The target is the RNA-binding protein KhpA from Acidimicrobiia.

Target sequence: MSDAETTDPVVDEVVEDDAAAEGGEPAANAKSVLEYLVKQVVDDPEAVSVSTSEGRRGGIQLDVRVGEGDMGRVIGKRGRIAQSIRTVVRAAAVKDDTTVDIEFVD

Starting nanobody, numbered sequentially along the chain: QVQLQESGGGLVQPGGSLRLSCAASGFTFSLYAMRWYRQAPGEEREFVAFISGSGSIKNYADSVKGRFTISRDNGKNTLYLQMNSLKPEDTAVYFCVAVDVNLDESWGQGTQVTVSS

Folding the sequences together gives this model.
């Protein structure tokens, strides 16, 4: 019962930045799900980025950018992949307590 | 069925205040984001304010920031709009709008606000 022991000393770097003063990220869960799903369908996952902004009618807008040649994979035949992504991400946004508008940006 | 009924509109002098209410029924109110819109005669409907289901996120049109406050009471299934420092250009019919998870909107009937001396 004396294993009071060990904080993990491998984290020596003091990265106490001003993020500690921040509130939570808006729509963090929806954003994470969106990034994950898009990365599964593209050729270049490292080129995927999602940015967050205030929607024009309130709520959160998520803009998705993908690597060259990858937008067709994300949209899919008749837009079916994008629609499936939107459905799942919007459901995930319930946990974030917000509505999300998702745009796939050229 | 989403049912929304606005109330609290009326005639008020410039610089005055009004509080609008929107009674909601027929759905789980706390799961829906809500908006206020307004429409002046001869104009298109204009976004006024947004509130998330729990109330943690609120957004306003630039024309009303600092003067209007959106709020909700999920225990009473009621949405509110506190309108202060009212101006003649705030004269409009104000609509309560419920937004589902698919971003589909359901609209109330509206309540008239008139700001005039």
């Amino acid at each position: 019962m004396s294993d009071a022991e060990t904080t993990d000393p491998v984290v020596d770097e003091v990265v106490e930045d001003d993020a500690a003063a921040e509130g939570g990220e808006p729509a963090a869960n929806a954003k994470s799900v969106l990034e994950y799903l898009v990365k599964q369908v593209v050729d270049d996952p490292e080129a995927v980025s999602v940015s967050t902004s205030e929607g024009r009618r309130g709520g959160i807008q998520l803009d998705v950018r993908v690597g060259e040649g990858d937008m067709g994979r994300v949209i899919g035949k008749r837009g079916r992949i994008a629609q499936s992504i939107r459905t799942v991400v919007r459901a995930a946004a319930v946990k974030d307590d917000t509505t999300v508008d998702i745009e796939f940006v050229d | 069925q989403v049912q929304l009924q606005e109330s609290g509109g009326g005639l008020v002098q410039p610089g005055g205040s009004l509080r609008l209410s929107c009674a909601a029924s027929g759905f789980t109110f706390s799961l829906y984001a809500m908006r206020w819109y307004r429409q002046a005669p001869g104009e298109e409907r204009e976004f006024v304010a947004f509130i998330s289901g729990s109330g943690s996120i609120k957004n306003y049109a630039d024309s009303v920031k600092g003067r209007f406050t959106i709020s909700r009471d999920n225990g009473k299934n009621t949405l509110y709009l506190q309108m202060n420092s009212l101006k003649p250009e705030d004269t409009a019919v104000y609509f309560c709008v419920a937004v589902d998870v698919n971003l589909d909107e359901s609209w109330g009937q509206g309540t008239q606000v008139t700001v005039s001396s």

All structures and binding outcomes here come from computation, and none is an experimental measurement.

## Trial 1: L103G

Binding affinity following L103G is predicted to be lower. In the binder's CDR3, L103 rests against the target's helix residue R90 and strand residues T99 and D101. Glycine has no side chain and keeps no steady contact. Binder V101 also leaves target R90, while framework F47 gains contact with target G58. The emptied space probably explains the loss, and the starting nanobody remains the working design.

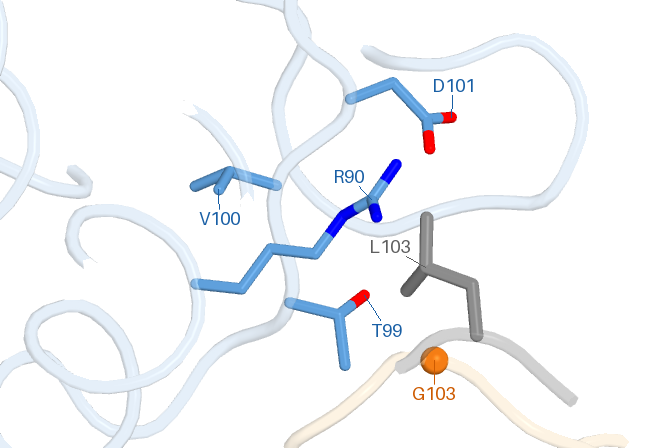
L103G beside target R90, T99, V100 and D101, with the old side chain in gray, the new residue in orange and the target residues in blue. Here and below, any dashes link polar atoms that lie close in one sampled model; the discussion ignores those that don't recur across predictions.

## Trial 2: S52Q

With S52Q, predicted binding weakens. In CDR2, S52 hydrogen-bonds to both the side chain and the backbone of D97, in a target loop. The longer glutamine still touches D97, but it reaches on to T98 and bonds to T99 instead. Binder F50 picks up contact with T99 as L103 loses it. The new bonds apparently cannot replace serine's short-range hold on D97, so S52 stays.

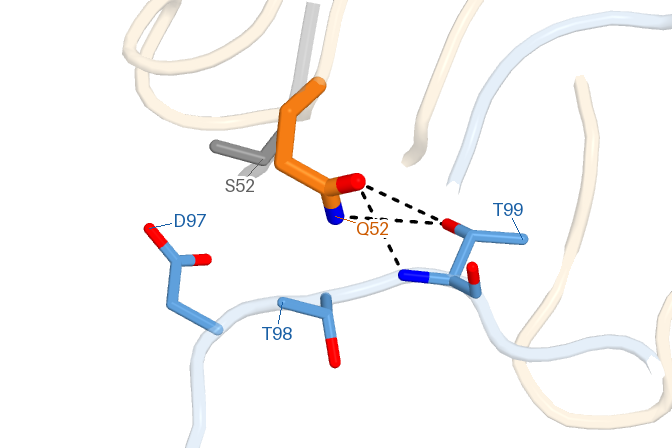
S52Q with target D97, T98 and T99.

## Trial 3: S52R

For the S52R variant, predicted binding deteriorates sharply. The binder can no longer be placed reliably on the target, so there are no new contacts to read. Arginine might seem a natural partner for target D97, but, like glutamine, it is probably too long for the space that serine's hydroxyl occupies. S52 is kept.

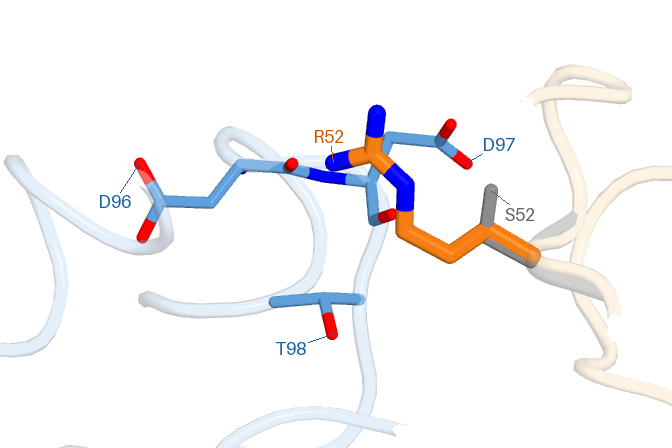
S52R laid onto the earlier design's pose, near target D96, D97 and T98.

## Trial 4: L103W

L103W seems, by prediction, to hurt binding badly, and it yields no trustworthy model of the complex. Leucine lies against target R90, T99 and D101, where tryptophan's rigid double ring may be too large to fit. Together with the glycine result, this suggests a site that suits a medium-sized side chain. The mutation is dropped.

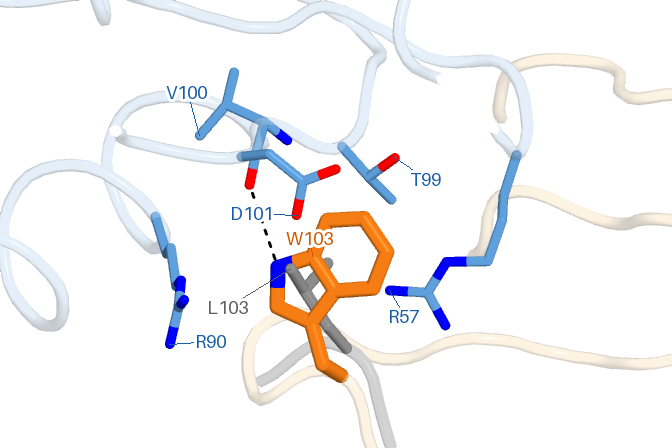
L103W with target R57, R90, T99, V100 and D101.

## Trial 5: F50N and N59R

Predicted affinity following F50N and N59R, both in CDR2, turns out far lower, and the binding mode becomes uncertain. Binder F50 lies on target G58 and G59, whose lack of side chains leaves the strand backbone open to a flat ring. Binder N59 hydrogen-bonds to target E54 and the G59 backbone. Losing the ring, lengthening the polar side chain, or both could be responsible. Neither mutation is kept.

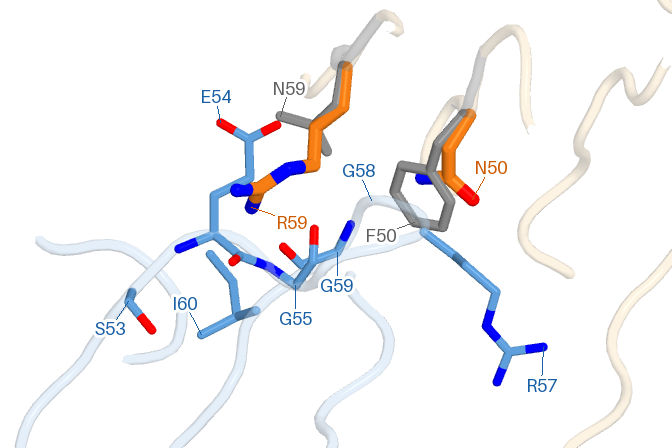
F50N and N59R laid onto the earlier design's pose, along target S53, E54, G55 and R57 to I60.

## Trial 6: F50M

With F50M, predicted binding weakens greatly, and no dependable pose emerges. This time position 50 changes alone. Methionine is hydrophobic and close to phenylalanine in size, but it is flexible and has no flat face. Covering target G58 and G59 therefore seems to take more than a greasy side chain, and F50 stays.

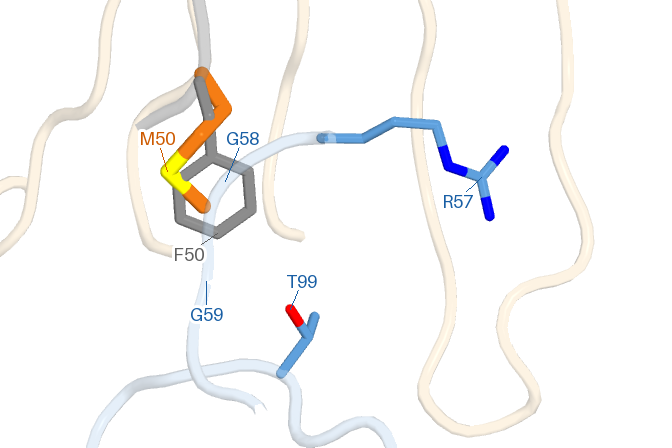
F50M laid onto the earlier design's pose, near target R57, G58, G59 and T99.

## Trial 7: L103V

For the L103V variant, modelled binding deteriorates. Valine only grazes target R90, T99, V100 and D101, and binder V101 again loses its packing against R90. Valine is shorter than leucine and branches right beside the backbone, which probably keeps it from reaching this surface properly. The working design retains L103.

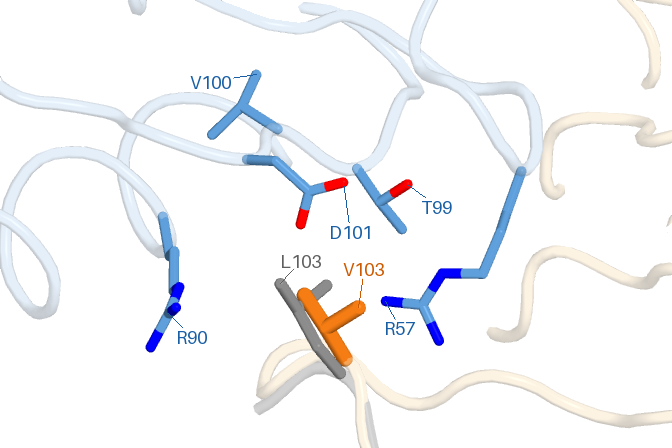
L103V with target R57, R90, T99, V100 and D101, the old binder laid onto the new pose.

## Trial 8: N59D

N59D is predicted to hurt binding severely, leaving the binder without a well-defined position. Aspartate has nearly the shape of asparagine, but it cannot donate the amide's hydrogen bonds, and it would put a negative charge beside target E54. Repulsion and lost bonding to this strand are both plausible causes. Binder N59 is retained.

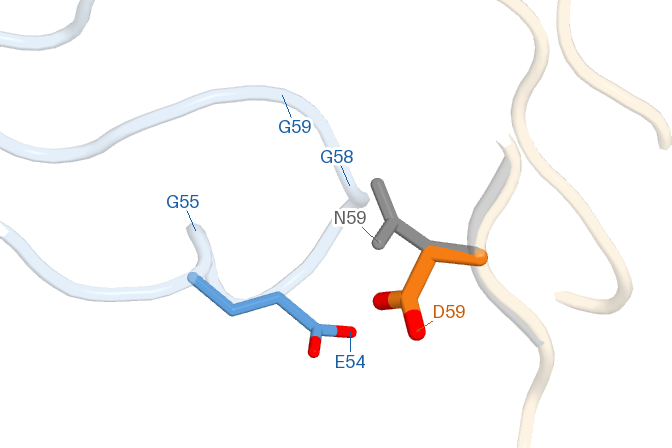
N59D laid onto the earlier design's pose, near target E54, G55, G58 and G59.

## Trial 9: G53A

Binding affinity following G53A is computed to be higher. Alanine keeps the backbone hydrogen bond that this CDR2 position makes to target D97, and its methyl group adds no contact of its own. Elsewhere, the backbone of binder S56 gains a bond to D97 and F50 reaches target T99, while L103 loses target D101. Alanine is less flexible than glycine and may steady the loop around D97. G53A enters the working design.

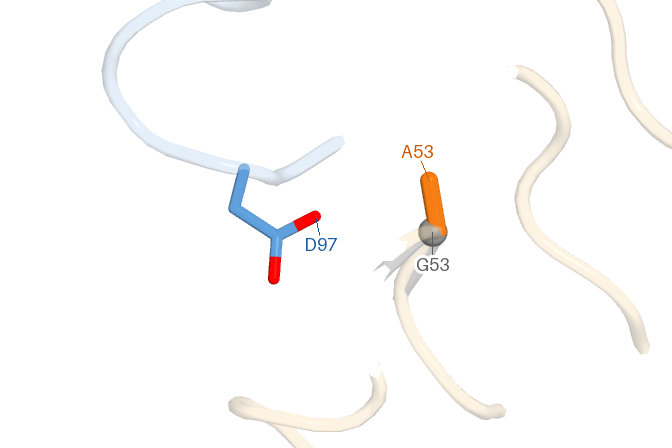
G53A beside target D97.

## Trial 10: L31R and L103Q

With L31R and L103Q, predicted binding holds about steady. Position 31, in CDR1, has no lasting contact with the target as either leucine or arginine. Glutamine at 103 preserves the packing on target R90 and T99 and adds a hydrogen bond to the V100 backbone, while binder S56 loses its backbone bond to D97. Position 103 thus appears to tolerate an amide, although the two mutations are not tested separately. Neither is carried forward.

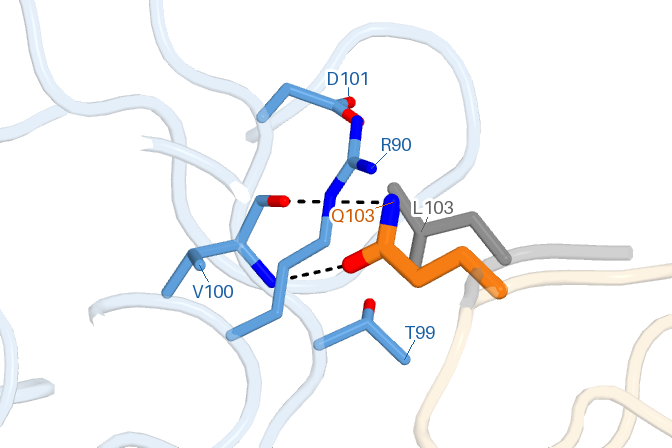
L103Q with target R90, T99, V100 and D101.

## Trial 11: L103I

For the L103I variant, predicted binding deteriorates markedly. Isoleucine touches target R90 and T99 just as leucine does, so the local contacts do not explain the drop. The visible losses are in CDR2, where the bonds from S52 to the target D97 backbone and from the S56 backbone to D97 disappear. Isoleucine shares valine's branch at the beta carbon, which may sit poorly here and disturb the wider fit. L103 stays.

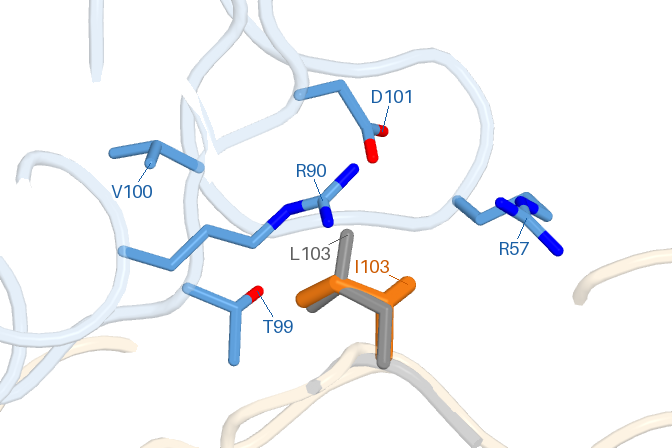
L103I with target R57, R90, T99, V100 and D101.

## Trial 12: S54K

S54K seems to help binding in the prediction. This CDR2 position keeps its backbone hydrogen bond to target D97, but serine's side-chain bond gives way to lysine lying against that residue. Binder N59 also loses its bond to target E54. A positive charge near an acidic loop may be favorable, though no salt bridge appears and the contacts alone do not account for the gain. S54K joins G53A in the working design.

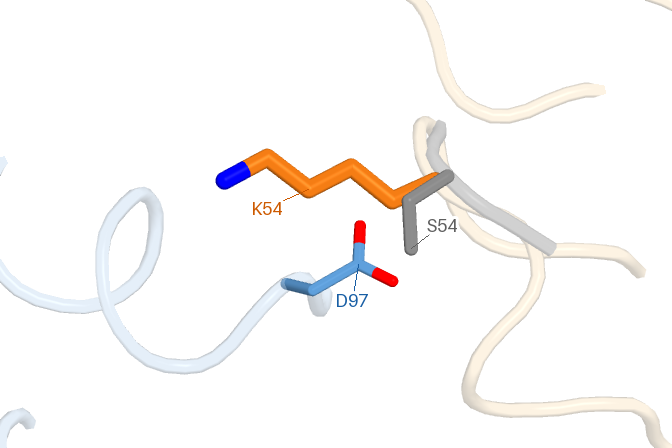
S54K beside target D97.

## Trial 13: A53H and N59S

Predicted affinity following A53H and N59S turns out lower. Histidine keeps the backbone bond to target D97, adds a side-chain bond to it and touches the helix residue V94. Serine at binder position 59 bonds to target E54, but gives up asparagine's packing on E54 and G58 and its bond to the G59 backbone. That loss may outweigh the new contacts, or histidine may crowd the loop. The pair cannot be disentangled and is set aside.

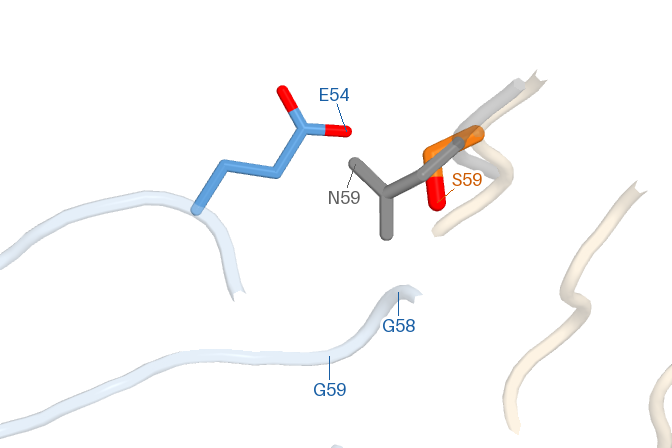
N59S with target E54, G58 and G59.

## Trial 14: I57Y

With I57Y, modelled binding weakens substantially. In CDR2, binder I57 sits against T98 of the target loop, whereas tyrosine leaves T98 for target P26 and I60. Binder N59 trades its bond to the target G59 backbone for one to E54, and F47 gains contact with G58. The large ring probably cannot occupy isoleucine's place and unsettles its neighbors. Binder I57 is kept.

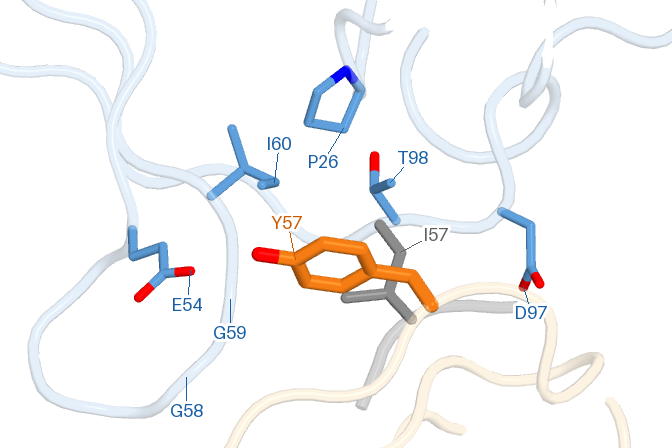
I57Y with target P26, E54, G58, G59, I60, D97 and T98.

## Trial 15: I57T and V101P

For the variant carrying I57T and V101P, predicted binding deteriorates. The smaller, more polar threonine loses the packing on target T98 and only brushes D97. In CDR3, valine's faint contact with target R90 and V94 becomes proline's faint contact with R90 alone. Binder N59 regains its bond to target E54. Lost packing is a plausible cause, but proline may also distort CDR3. Both mutations are discarded.

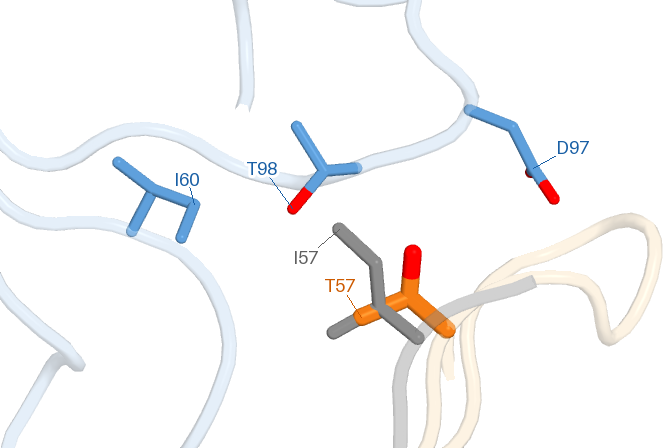
I57T with target I60, D97 and T98.

## Trial 16: R35E and F50A

R35E with F50A is predicted to hurt binding heavily, and no convincing complex forms in the model. Despite their like charges, binder R35 in CDR1 lies against target R57 and hydrogen-bonds to its backbone. Glutamate offers the opposite charge but cannot donate that bond. Alanine, meanwhile, removes the ring from target G58, G59 and T99. Given the F50M result, this could be enough by itself, so the charge reversal cannot be judged. The working design is unchanged.

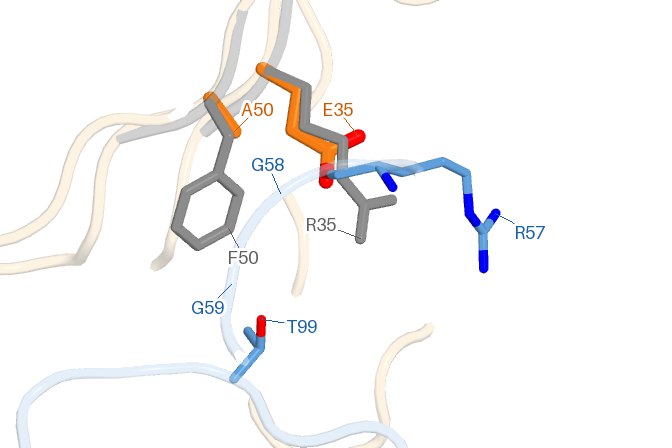
R35E and F50A laid onto the earlier design's pose, near target R57, G58, G59 and T99.

## Trial 17: I57E and N102F

Binding affinity following I57E and N102F is expected to be lower. Glutamate replaces isoleucine's packing on target T98 with a hydrogen bond. In CDR3, N102 only skims target R90, and phenylalanine makes similarly light contact with T87 and R90. The whole pose also shifts, which makes the cause hard to assign. Still, each replacement of binder I57 has given up packing on T98, suggesting that this contact matters. Neither mutation is adopted.

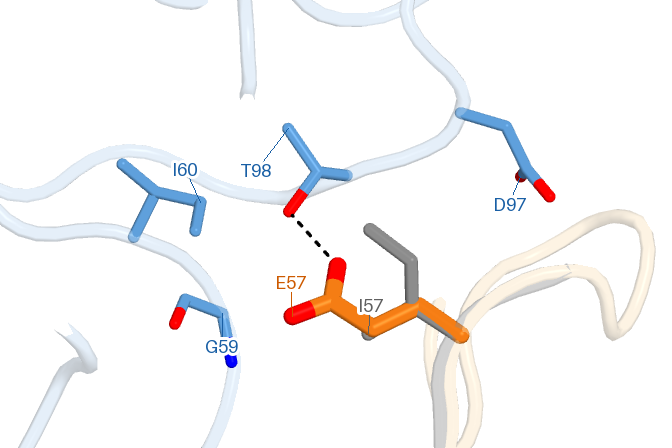
I57E with target G59, I60, D97 and T98, the old binder laid onto the new pose.

## Trial 18: F50Y and L103N

With F50Y and L103N, predicted binding improves. Tyrosine keeps a ring on target G58 and G59, and now hydrogen-bonds to both the side chain and the backbone of T99. Asparagine exchanges leucine's packing on target R90 and T99 for hydrogen bonds to the V100 backbone and to D101. Both side chains plausibly satisfy polar groups along the same target strand, and asparagine does so at a size close to leucine's. Neither can be credited alone, and both enter the working design.

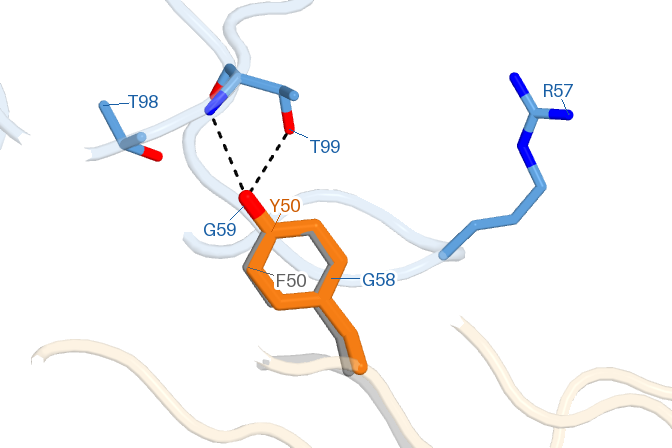
F50Y with target R57, G58, G59, T98 and T99.

## Trial 19: Y50T and N102Q

For the variant carrying Y50T and N102Q, predicted binding deteriorates steeply, and its placement on the target is unreliable. Threonine has a hydroxyl, but lacks the ring that covers target G58 and G59 and probably the reach to bond to T99. Binder N102 has only marginal contact with target R90. Position 50 is thus the likelier cause, in line with the other ring removals, though N102Q may contribute. The pair is rejected.

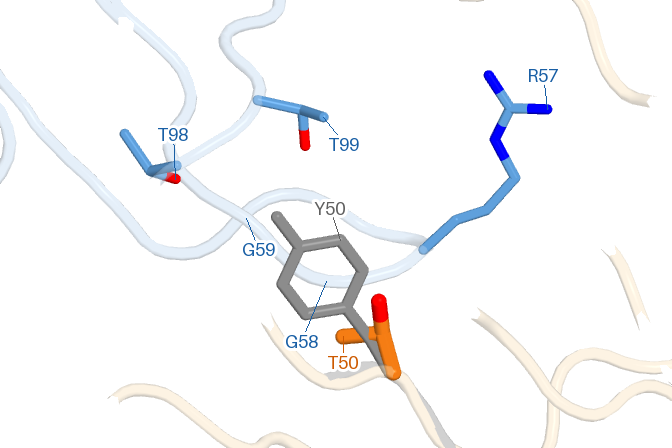
Y50T laid onto the earlier design's pose, near target R57, G58, G59, T98 and T99.

## The resulting design

The best design overall is that of trial 18, which carries F50Y, G53A, S54K and L103N. It is predicted to bind far better than the starting nanobody, and its interface is modelled with confidence.

Final sequence: QVQLQESGGGLVQPGGSLRLSCAASGFTFSLYAMRWYRQAPGEEREFVAYISAKGSIKNYADSVKGRFTISRDNGKNTLYLQMNSLKPEDTAVYFCVAVDVNNDESWGQGTQVTVSS

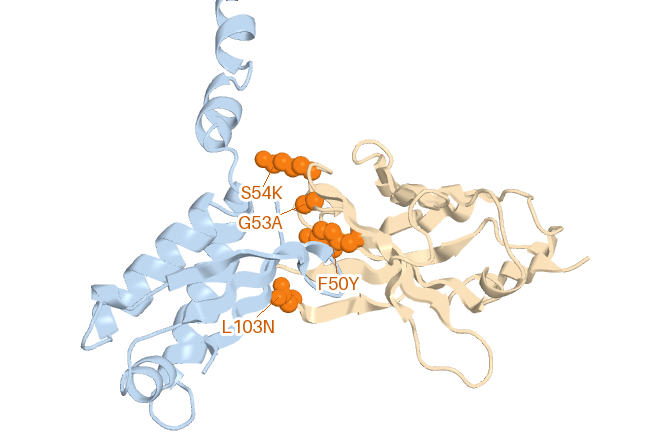
The final complex, with the target in pale blue, the binder in pale orange and the side chains that differ from the start as orange spheres.

## What the target wants from a binder

The predictions favor a CDR2 loop that surrounds target D97 with hydrogen bonds, from the side chains of binder S52 and S56 and the backbone of A53, K54 and S56. Position 52 does best as a short serine, while alanine is preferred to glycine at 53 and lysine to serine at 54. Beside them, the compact, hydrophobic binder I57 rests on target T98.

Over target G58 and G59, the predictions favor an aromatic ring at binder position 50, with tyrosine also able to bond to T99. The neutral amide of binder N59 suits the neighboring stretch around target E54 and G59. Target R57 is held by binder R35, F47 and a salt bridge from E105, although no trial tests these individually.

At binder position 103, the favored side chain is medium-sized and unbranched at the beta carbon. Leucine packs against target R90 and T99, while asparagine, in the company of Y50, bonds to V100 and D101.

The predictions argue against removing the ring at binder position 50, long side chains at 52, tyrosine or lost packing at 57, and a negative charge at 59. At 103, they disfavor glycine, tryptophan and the beta-branched valine and isoleucine.